# Side-chain swaps in a minibinder against a bacterial deaminase

The starting design was a helical minibinder of 77 residues that could not be placed reliably on its target, a bacterial CMP/dCMP-type deaminase domain-containing protein. All structures and outcomes described here were computed, with each verdict resting on a predicted interface rather than an experiment.

Target sequence: MRLAISEAQVSRQEGNKGYGAILWFGGKVLAAAHDTAGTEKDPSLHAEVNAIRQACRILGDANLCGAVLVSTCEPCPMCSSLAVWANITTLVYGASIKETAAPGRERILVDSAEIIAQSPVQIEVVPGVLREDCLKFYM

Starting design: GPGRTERQRMENLTMEEFDFMADLMAAVKELFAAKPADRERIFRRNLDALLKKFAGNKEFTDWARELLTLTLRQKNQ

Backbone model:
């Protein structure tokens, strides 16, 4: 999680919203990314999307079975769905969608667990990891 | 269960583990951003720095070599 927080800091320094994510496989870091949607003019470029895309490019494979996605904030429905399509095994996040929703930081108020529950893939969801440290970026 | 064990590992990084991961991810990002003419120079510089800084840790140096090599190969395709 601390590496994901470091990515969130870079996102804010670059003028984006301050989300960070990392991808782990077998206890080894595979990718670290932050949101670039504002700076790259692409609304899909959330931290989780960038991390998953980077990992897939490095491996040359769209299947990330066995990977752990760690995000500073609970993945939105788009990112949760991408985790499903990538066959991610474990989803870890710090601050929830509801805790981070505010004017100027609108969220789609659908829990990541709801998306995963409607999917053909079992993903373990681990909420609240370093929650207080993550939440500081959104308050 | 296994999921709890993975969560605990992610919460309990040593300072050396954090420093390695941060340096490795910075190297990967620099390599992704590199122009074609600069890629091999950036790869070599970053790999040599990681191998020197973390010389006492075979797991780290093995992973640095593997991950940067994979990144270079995919970037050149």
């Amino acid at each position: 999680m601390r590496l994901a927080i470091s990515e969130a800091q870079v996102s804010r320094q670059e003028g984006n919203k301050g989300y960070g994510a990392i991808l782990w496989f077998g206890g080894k870091v595979l990718a670290a990314a932050h949101d670039t949607a504002g700076t790259e003019k692409d609304p899909s470029l959330h931290a989780e999307v960038n991390a998953i895309r980077q990992a897939c490019r490095i491996l040359g494979d769209a299947n990330l079975c066995g990977a752990v996605l760690v995000s500073t904030c609970e993945p939105c429905p788009m990112c949760s769905s991408l985790a499903v399509w990538a066959n991610i095994t474990t989803l870890v996040y710090g601050a929830s969608i509801k805790e981070t929703a505010a004017p100027g930081r609108e969220r789609i108020l659908v829990d990541s667990a709801e998306i995963i529950a409607q999917s053909p893939v079992q993903i373990e969801v681990v909420p609240g990891v370093l929650r207080e440290d993550c939440l500081k970026f959104y308050m | 269960g296994p999921g709890r064990t993975e969560r605990q590992r992610m919460e309990n990084l040593t300072m050396e583990e954090f420093d390695f991961m941060a340096d490795l991810m910075a190297a990967v990002k620099e390599l992704f951003a590199a122009k074609p003419a600069d890629r091999e120079r950036i790869f070599r510089r970053n790999l040599d720095a990681l191998l020197k800084k973390f010389a006492g840790n075979k797991e780290f140096t093995d992973w640095a070599r593997e991950l940067l090599t994979l990144t270079l190969r995919q970037k050149n395709q």

Each design was made from, and compared with, the best one so far, called the current lead. All swaps were in the binder.

## M10I

M10, in helix 1, had no assignable contacts in the starting design. Swapping it for isoleucine gave a large predicted gain in binding, and this design became the current lead. I10 nestled against target W24, V68, V70 and V92, and its backbone hydrogen-bonded to that of target M1. A compact, branched side chain probably suited this hydrophobic patch on the target's strands.

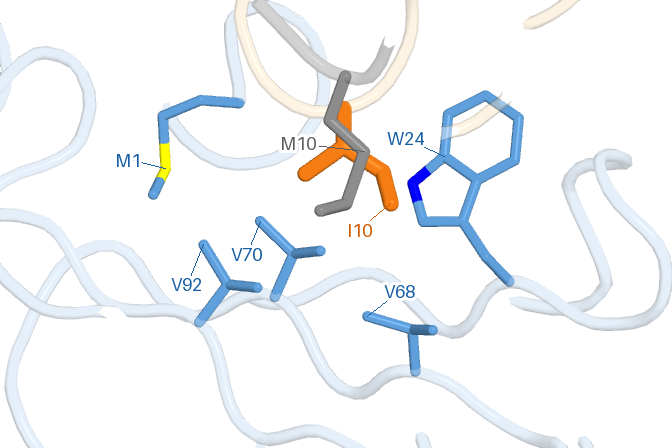
M10I, with the old side chain in gray, the new one in orange, and target M1, W24, V68, V70 and V92 in blue. Only one of the repeated predictions is pictured each time, with dashes for its possible hydrogen bonds; the text goes by what most predictions agree on, which may be fewer bonds.

## L67F

In helix 4, L67 rested against target I58. Phenylalanine here was predicted to weaken binding severely and was dropped. The binder no longer had a reliable placement, perhaps because the ring was too bulky for the space leucine had filled.

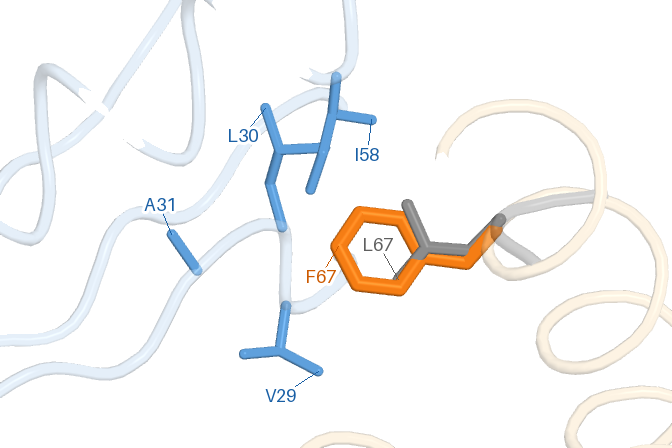
L67F, overlaid on the earlier design's pose, with target V29, L30, A31 and I58.

## L13E

L13, in the loop after helix 1, lay against target W24. Its replacement by glutamate brought a large predicted loss, so leucine stayed. No dependable binding arrangement emerged; a charged group was probably a poor substitute for nonpolar contact with the tryptophan ring.

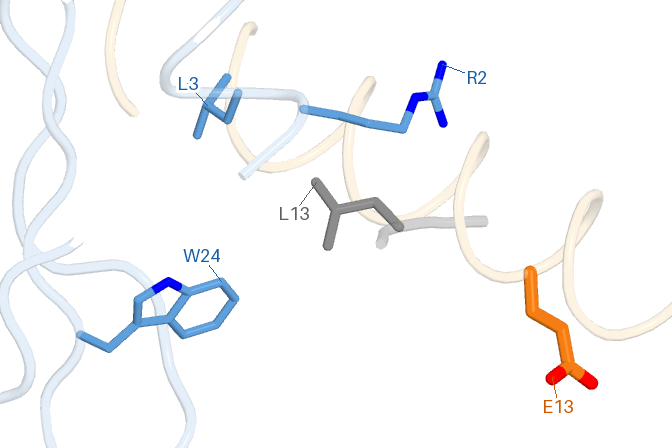
L13E, overlaid on the earlier design's pose, with target R2, L3 and W24.

## M21Y

M21, in helix 2, touched target W24 and V29. Tyrosine was predicted to improve binding and entered the current lead. Y21 kept only the contact with target V29, while binder I10 lost its contact with target V92. These changes did not explain the gain.

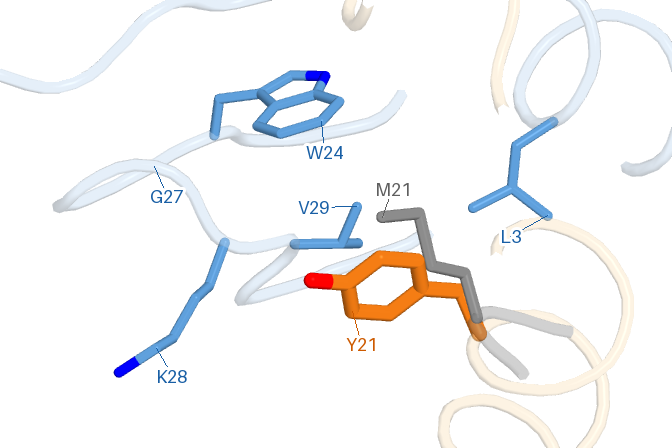
M21Y beside target L3, W24, G27, K28 and V29.

## Y21V

The next design exchanged Y21, which leaned on target V29, for valine. A predicted loss followed, and tyrosine was retained. V21 touched target L3 and V29, but binder F18 lost contact with target R2, and binder W63 lost its hydrogen bond to the target V29 backbone. The smaller residue may have shifted how the helices sat.

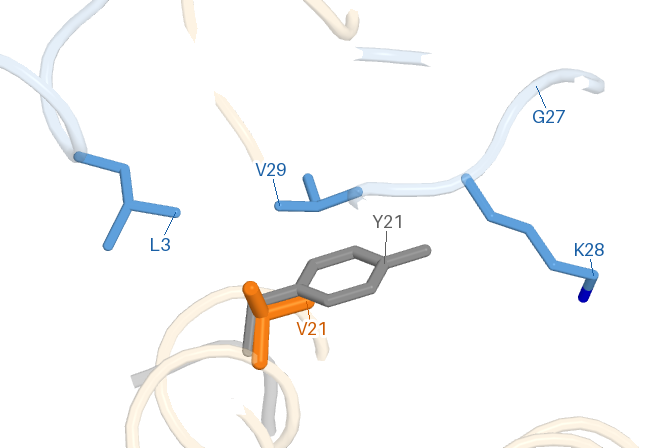
Y21V with target L3, G27, K28 and V29.

## E11M and Y21I

E11, in helix 1 against target V129 and L130, became methionine, while Y21, against target V29, became isoleucine. Together the swaps were predicted to impair binding greatly, and neither was kept. M11 touched target V92 and V129, I21 touched target L3 and V29, and binder E66 gained a salt bridge to target K28.

However, binder R9 and I10 lost their hydrogen bonds to the backbones of target G27 and M1, respectively, and binder F18 parted from target S6. These losses may have outweighed the new contacts, though neither swap could be blamed alone.

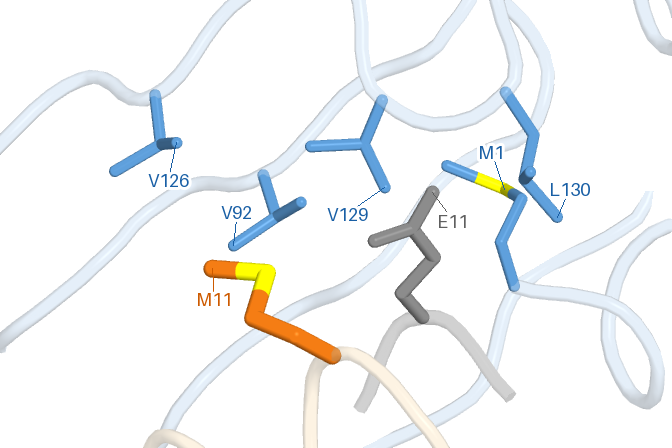
E11M with target M1, V92, V126, V129 and L130.

## W63Y

W63, in helix 4, contacted target K28 and L30 and hydrogen-bonded to the backbone of target V29. With tyrosine in its place, binding was predicted to strengthen, and the swap was carried forward. Y63 preserved the hydrogen bond and lay against target K28 and V29, while binder E6 gained packing and a hydrogen bond with target W24. The smaller ring may have allowed a closer fit along this strand.

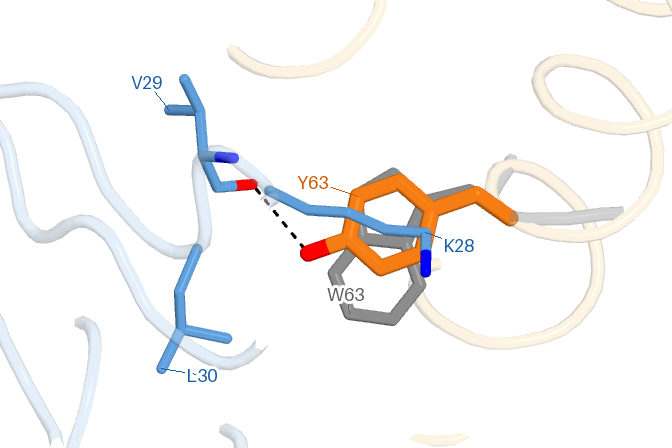
W63Y alongside target K28, V29 and L30.

## I10Y

I10 sat against target W24, V68 and V70, with a backbone hydrogen bond to target M1. Tyrosine here was predicted to weaken binding, leaving the current lead unchanged. Y10 kept those contacts and reached target V92, but binder E6 lost its hold on target W24. The larger side chain possibly disturbed its surroundings.

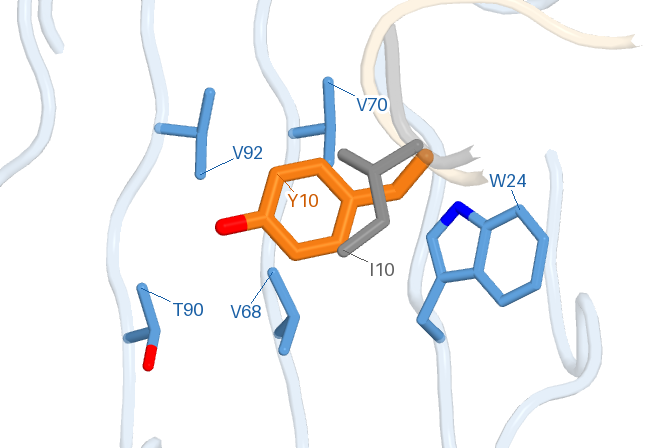
I10Y among target W24, V68, V70, T90 and V92.

## E11L

E11 touched target V129 and formed backbone-to-backbone hydrogen bonds with target M1 and R2. Changing it to leucine produced a predicted loss, so glutamate remained. L11 still met target V129, but those hydrogen bonds disappeared, as did one from binder N12 to target R2. The swap probably altered how this stretch of backbone lay.

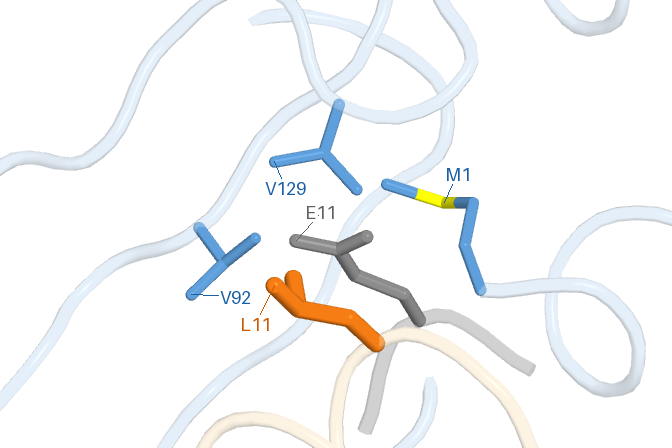
E11L near target M1, V92 and V129.

## Y21W

Y21, by now against both K28 and V29 of the target, was swapped for tryptophan. The predicted loss was large, and the design was set aside. W21 touched the same residues, but binder R9 lost its hydrogen bond to the target G27 backbone. Crowding was plausible, although the contacts scarcely explained so large an effect.

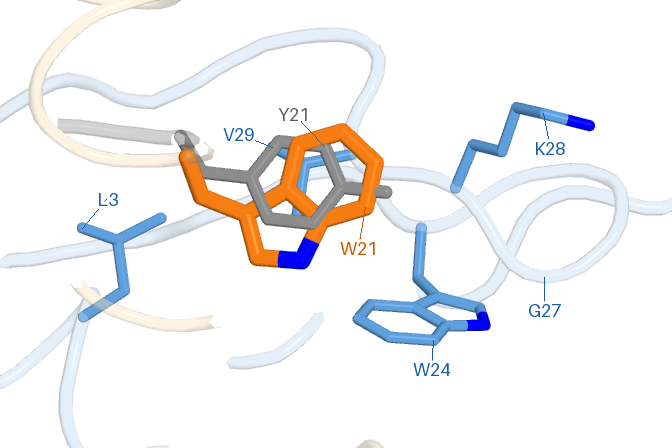
Y21W with target L3, W24, G27, K28 and V29.

## M15D and K75L

M15, in helix 2, had no consistent target contact and became aspartate; K75, in helix 4, lay near the similarly positive target R57 and became leucine. The pair was predicted to improve binding, and both joined the current lead. D15 formed a salt bridge with target R2, while L75 only grazed target R57.

Binder L13 gained a backbone hydrogen bond to target R2 as binder N12 lost its bond to that residue, and binder L67 lost contact with target I58. The new charge pair, relief of repulsion, or both could have accounted for the gain.

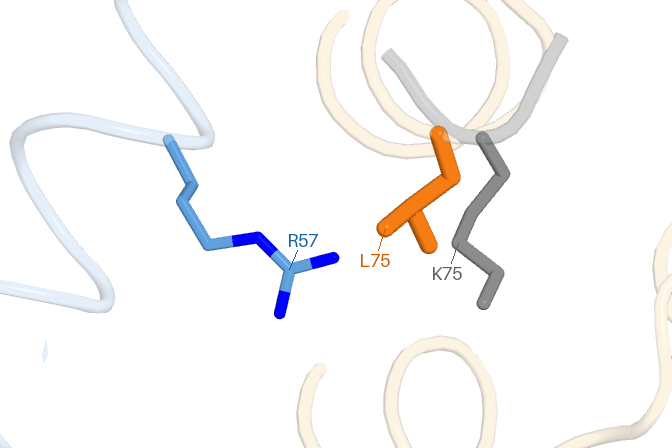
K75L beside target R57.

## K29L

In helix 2, K29 made a salt bridge with target E7 and a hydrogen bond to the backbone of target A32. Leucine was predicted to impair binding sharply and was not adopted. The binder's position became uncertain, suggesting that these polar links, which a leucine side chain cannot make, helped anchor it.

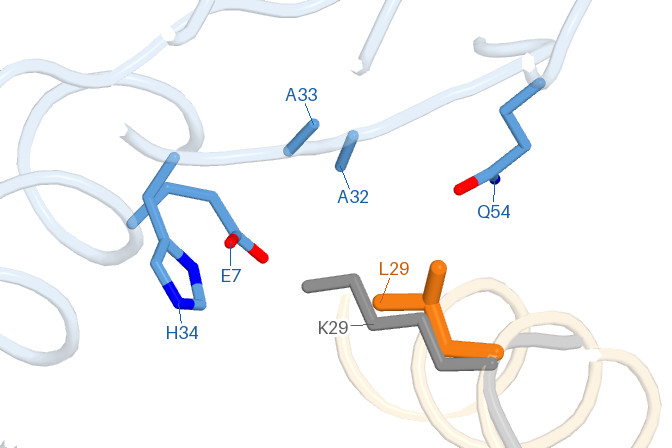
K29L, overlaid on the earlier design's pose, with target E7, A32, A33, H34 and Q54.

## L75E

L75, in marginal contact with target R57, was changed to glutamate. Predicted binding was about the same, and the current lead stood. E75 formed a salt bridge with target R57 and binder V28 reached target I58, but binder E6 lost its hydrogen bond to the target G27 backbone. The changes may have offset one another.

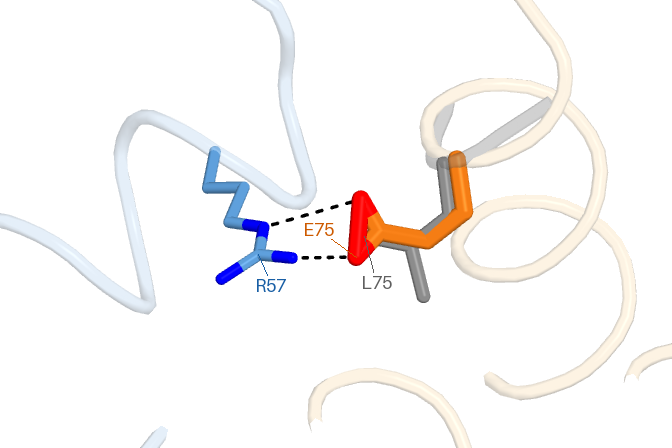
L75E beside target R57.

## Y21E

Glutamate was next placed at Y21, whose ring lay on target K28 and V29. This design was predicted to weaken binding and went no further. E21 touched target W24 and V29, while binder E6 gained contact with target G27 but lost its hydrogen bond to target W24. A carboxylate was probably ill suited to these largely nonpolar surroundings.

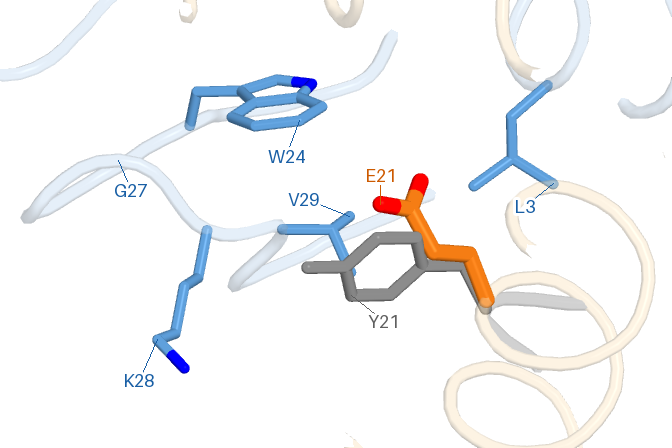
Y21E with target L3, W24, G27, K28 and V29.

## F32L

F32, in helix 2, covered Q54, R57 and I58 on a target helix. Leucine left predicted binding essentially unchanged, so phenylalanine was kept. L32 still touched target Q54 and R57 and added a backbone hydrogen bond to the latter. Binder V28 took up contact with target I58, while binder Q74 moved from that residue to target L59. Such repacking may have compensated for the missing ring.

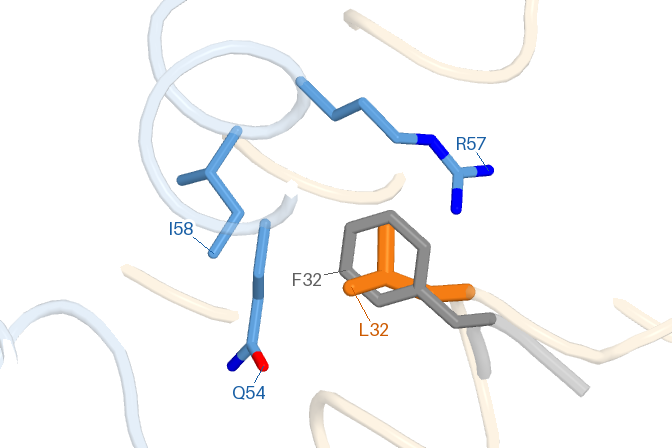
F32L with target Q54, R57 and I58.

## E6L

E6, in helix 1, lay against target W24 and hydrogen-bonded to both it and the target G27 backbone. A swap to leucine made little predicted difference and was not retained. L6 touched both residues without hydrogen bonds, so nonpolar packing apparently served about as well.

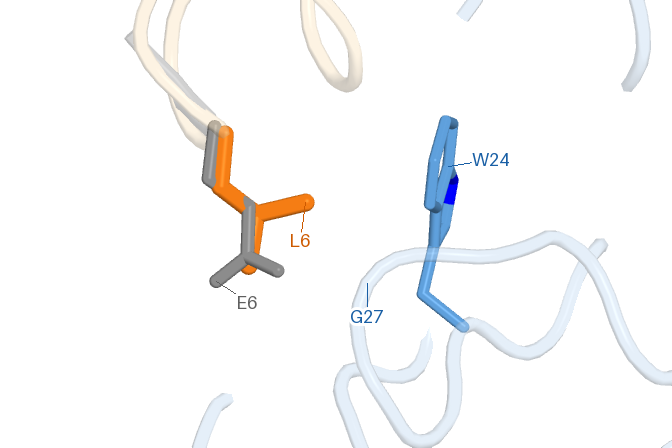
E6L next to target W24 and G27.

## M25I

M25, in helix 2, stretched across target V29, L30, A31 and A32. Isoleucine gave neither a clear predicted gain nor a loss, and methionine stayed. I25 kept all but the contact with target L30, which suggested that this contact was dispensable.

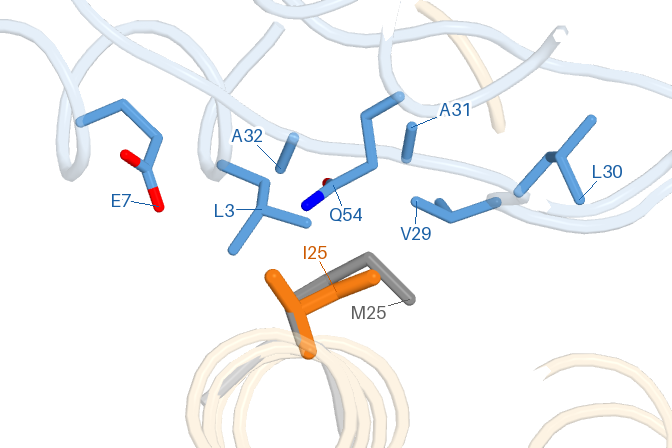
M25I with target residues including V29, L30, A31 and A32.

## The final design and the target's preferences

The best design overall carried M10I, M15D, M21Y, W63Y and K75L. It showed a large predicted gain over the start and had a confidently modelled interface.

Final design: GPGRTERQRIENLTDEEFDFYADLMAAVKELFAAKPADRERIFRRNLDALLKKFAGNKEFTDYARELLTLTLRQLNQ

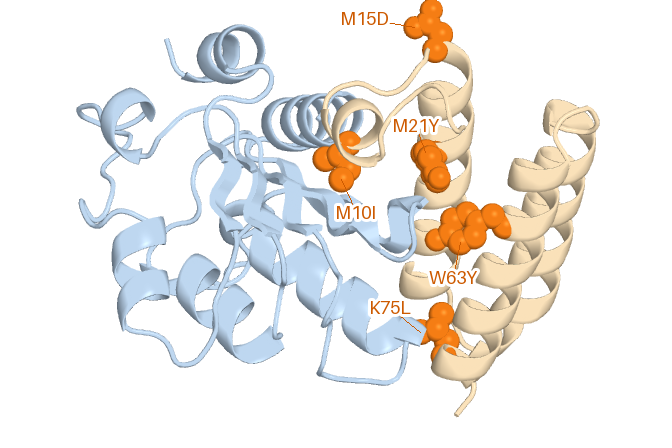
The whole final complex, with the target in pale blue, the binder in pale orange and side chains that differ from the start as orange spheres.

The predictions favored a binder that covered the hydrophobic patch around target W24, with isoleucine at binder position 10 and leucine at 13. Along the target strand from K28 to A32, they favored tyrosine at binder positions 21 and 63, the latter hydrogen-bonding to the backbone, and a nonpolar methionine or isoleucine at 25. Position 21 seemed to need tyrosine's particular shape, since smaller, larger and charged alternatives all fared worse.

The favored polar residues on the binder were K29, paired with target E7, and E11, whose backbone bonded to target M1. Aspartate at 15, facing target R2, and removal of the positive charge at 75 were supported only as a pair. Binder positions 6 and 32 tolerated leucine, and 75 accepted leucine or glutamate. The predictions argued against aromatic bulk at 10 or 67, negative charge at 13 or 21, and leucine at 11 or 29.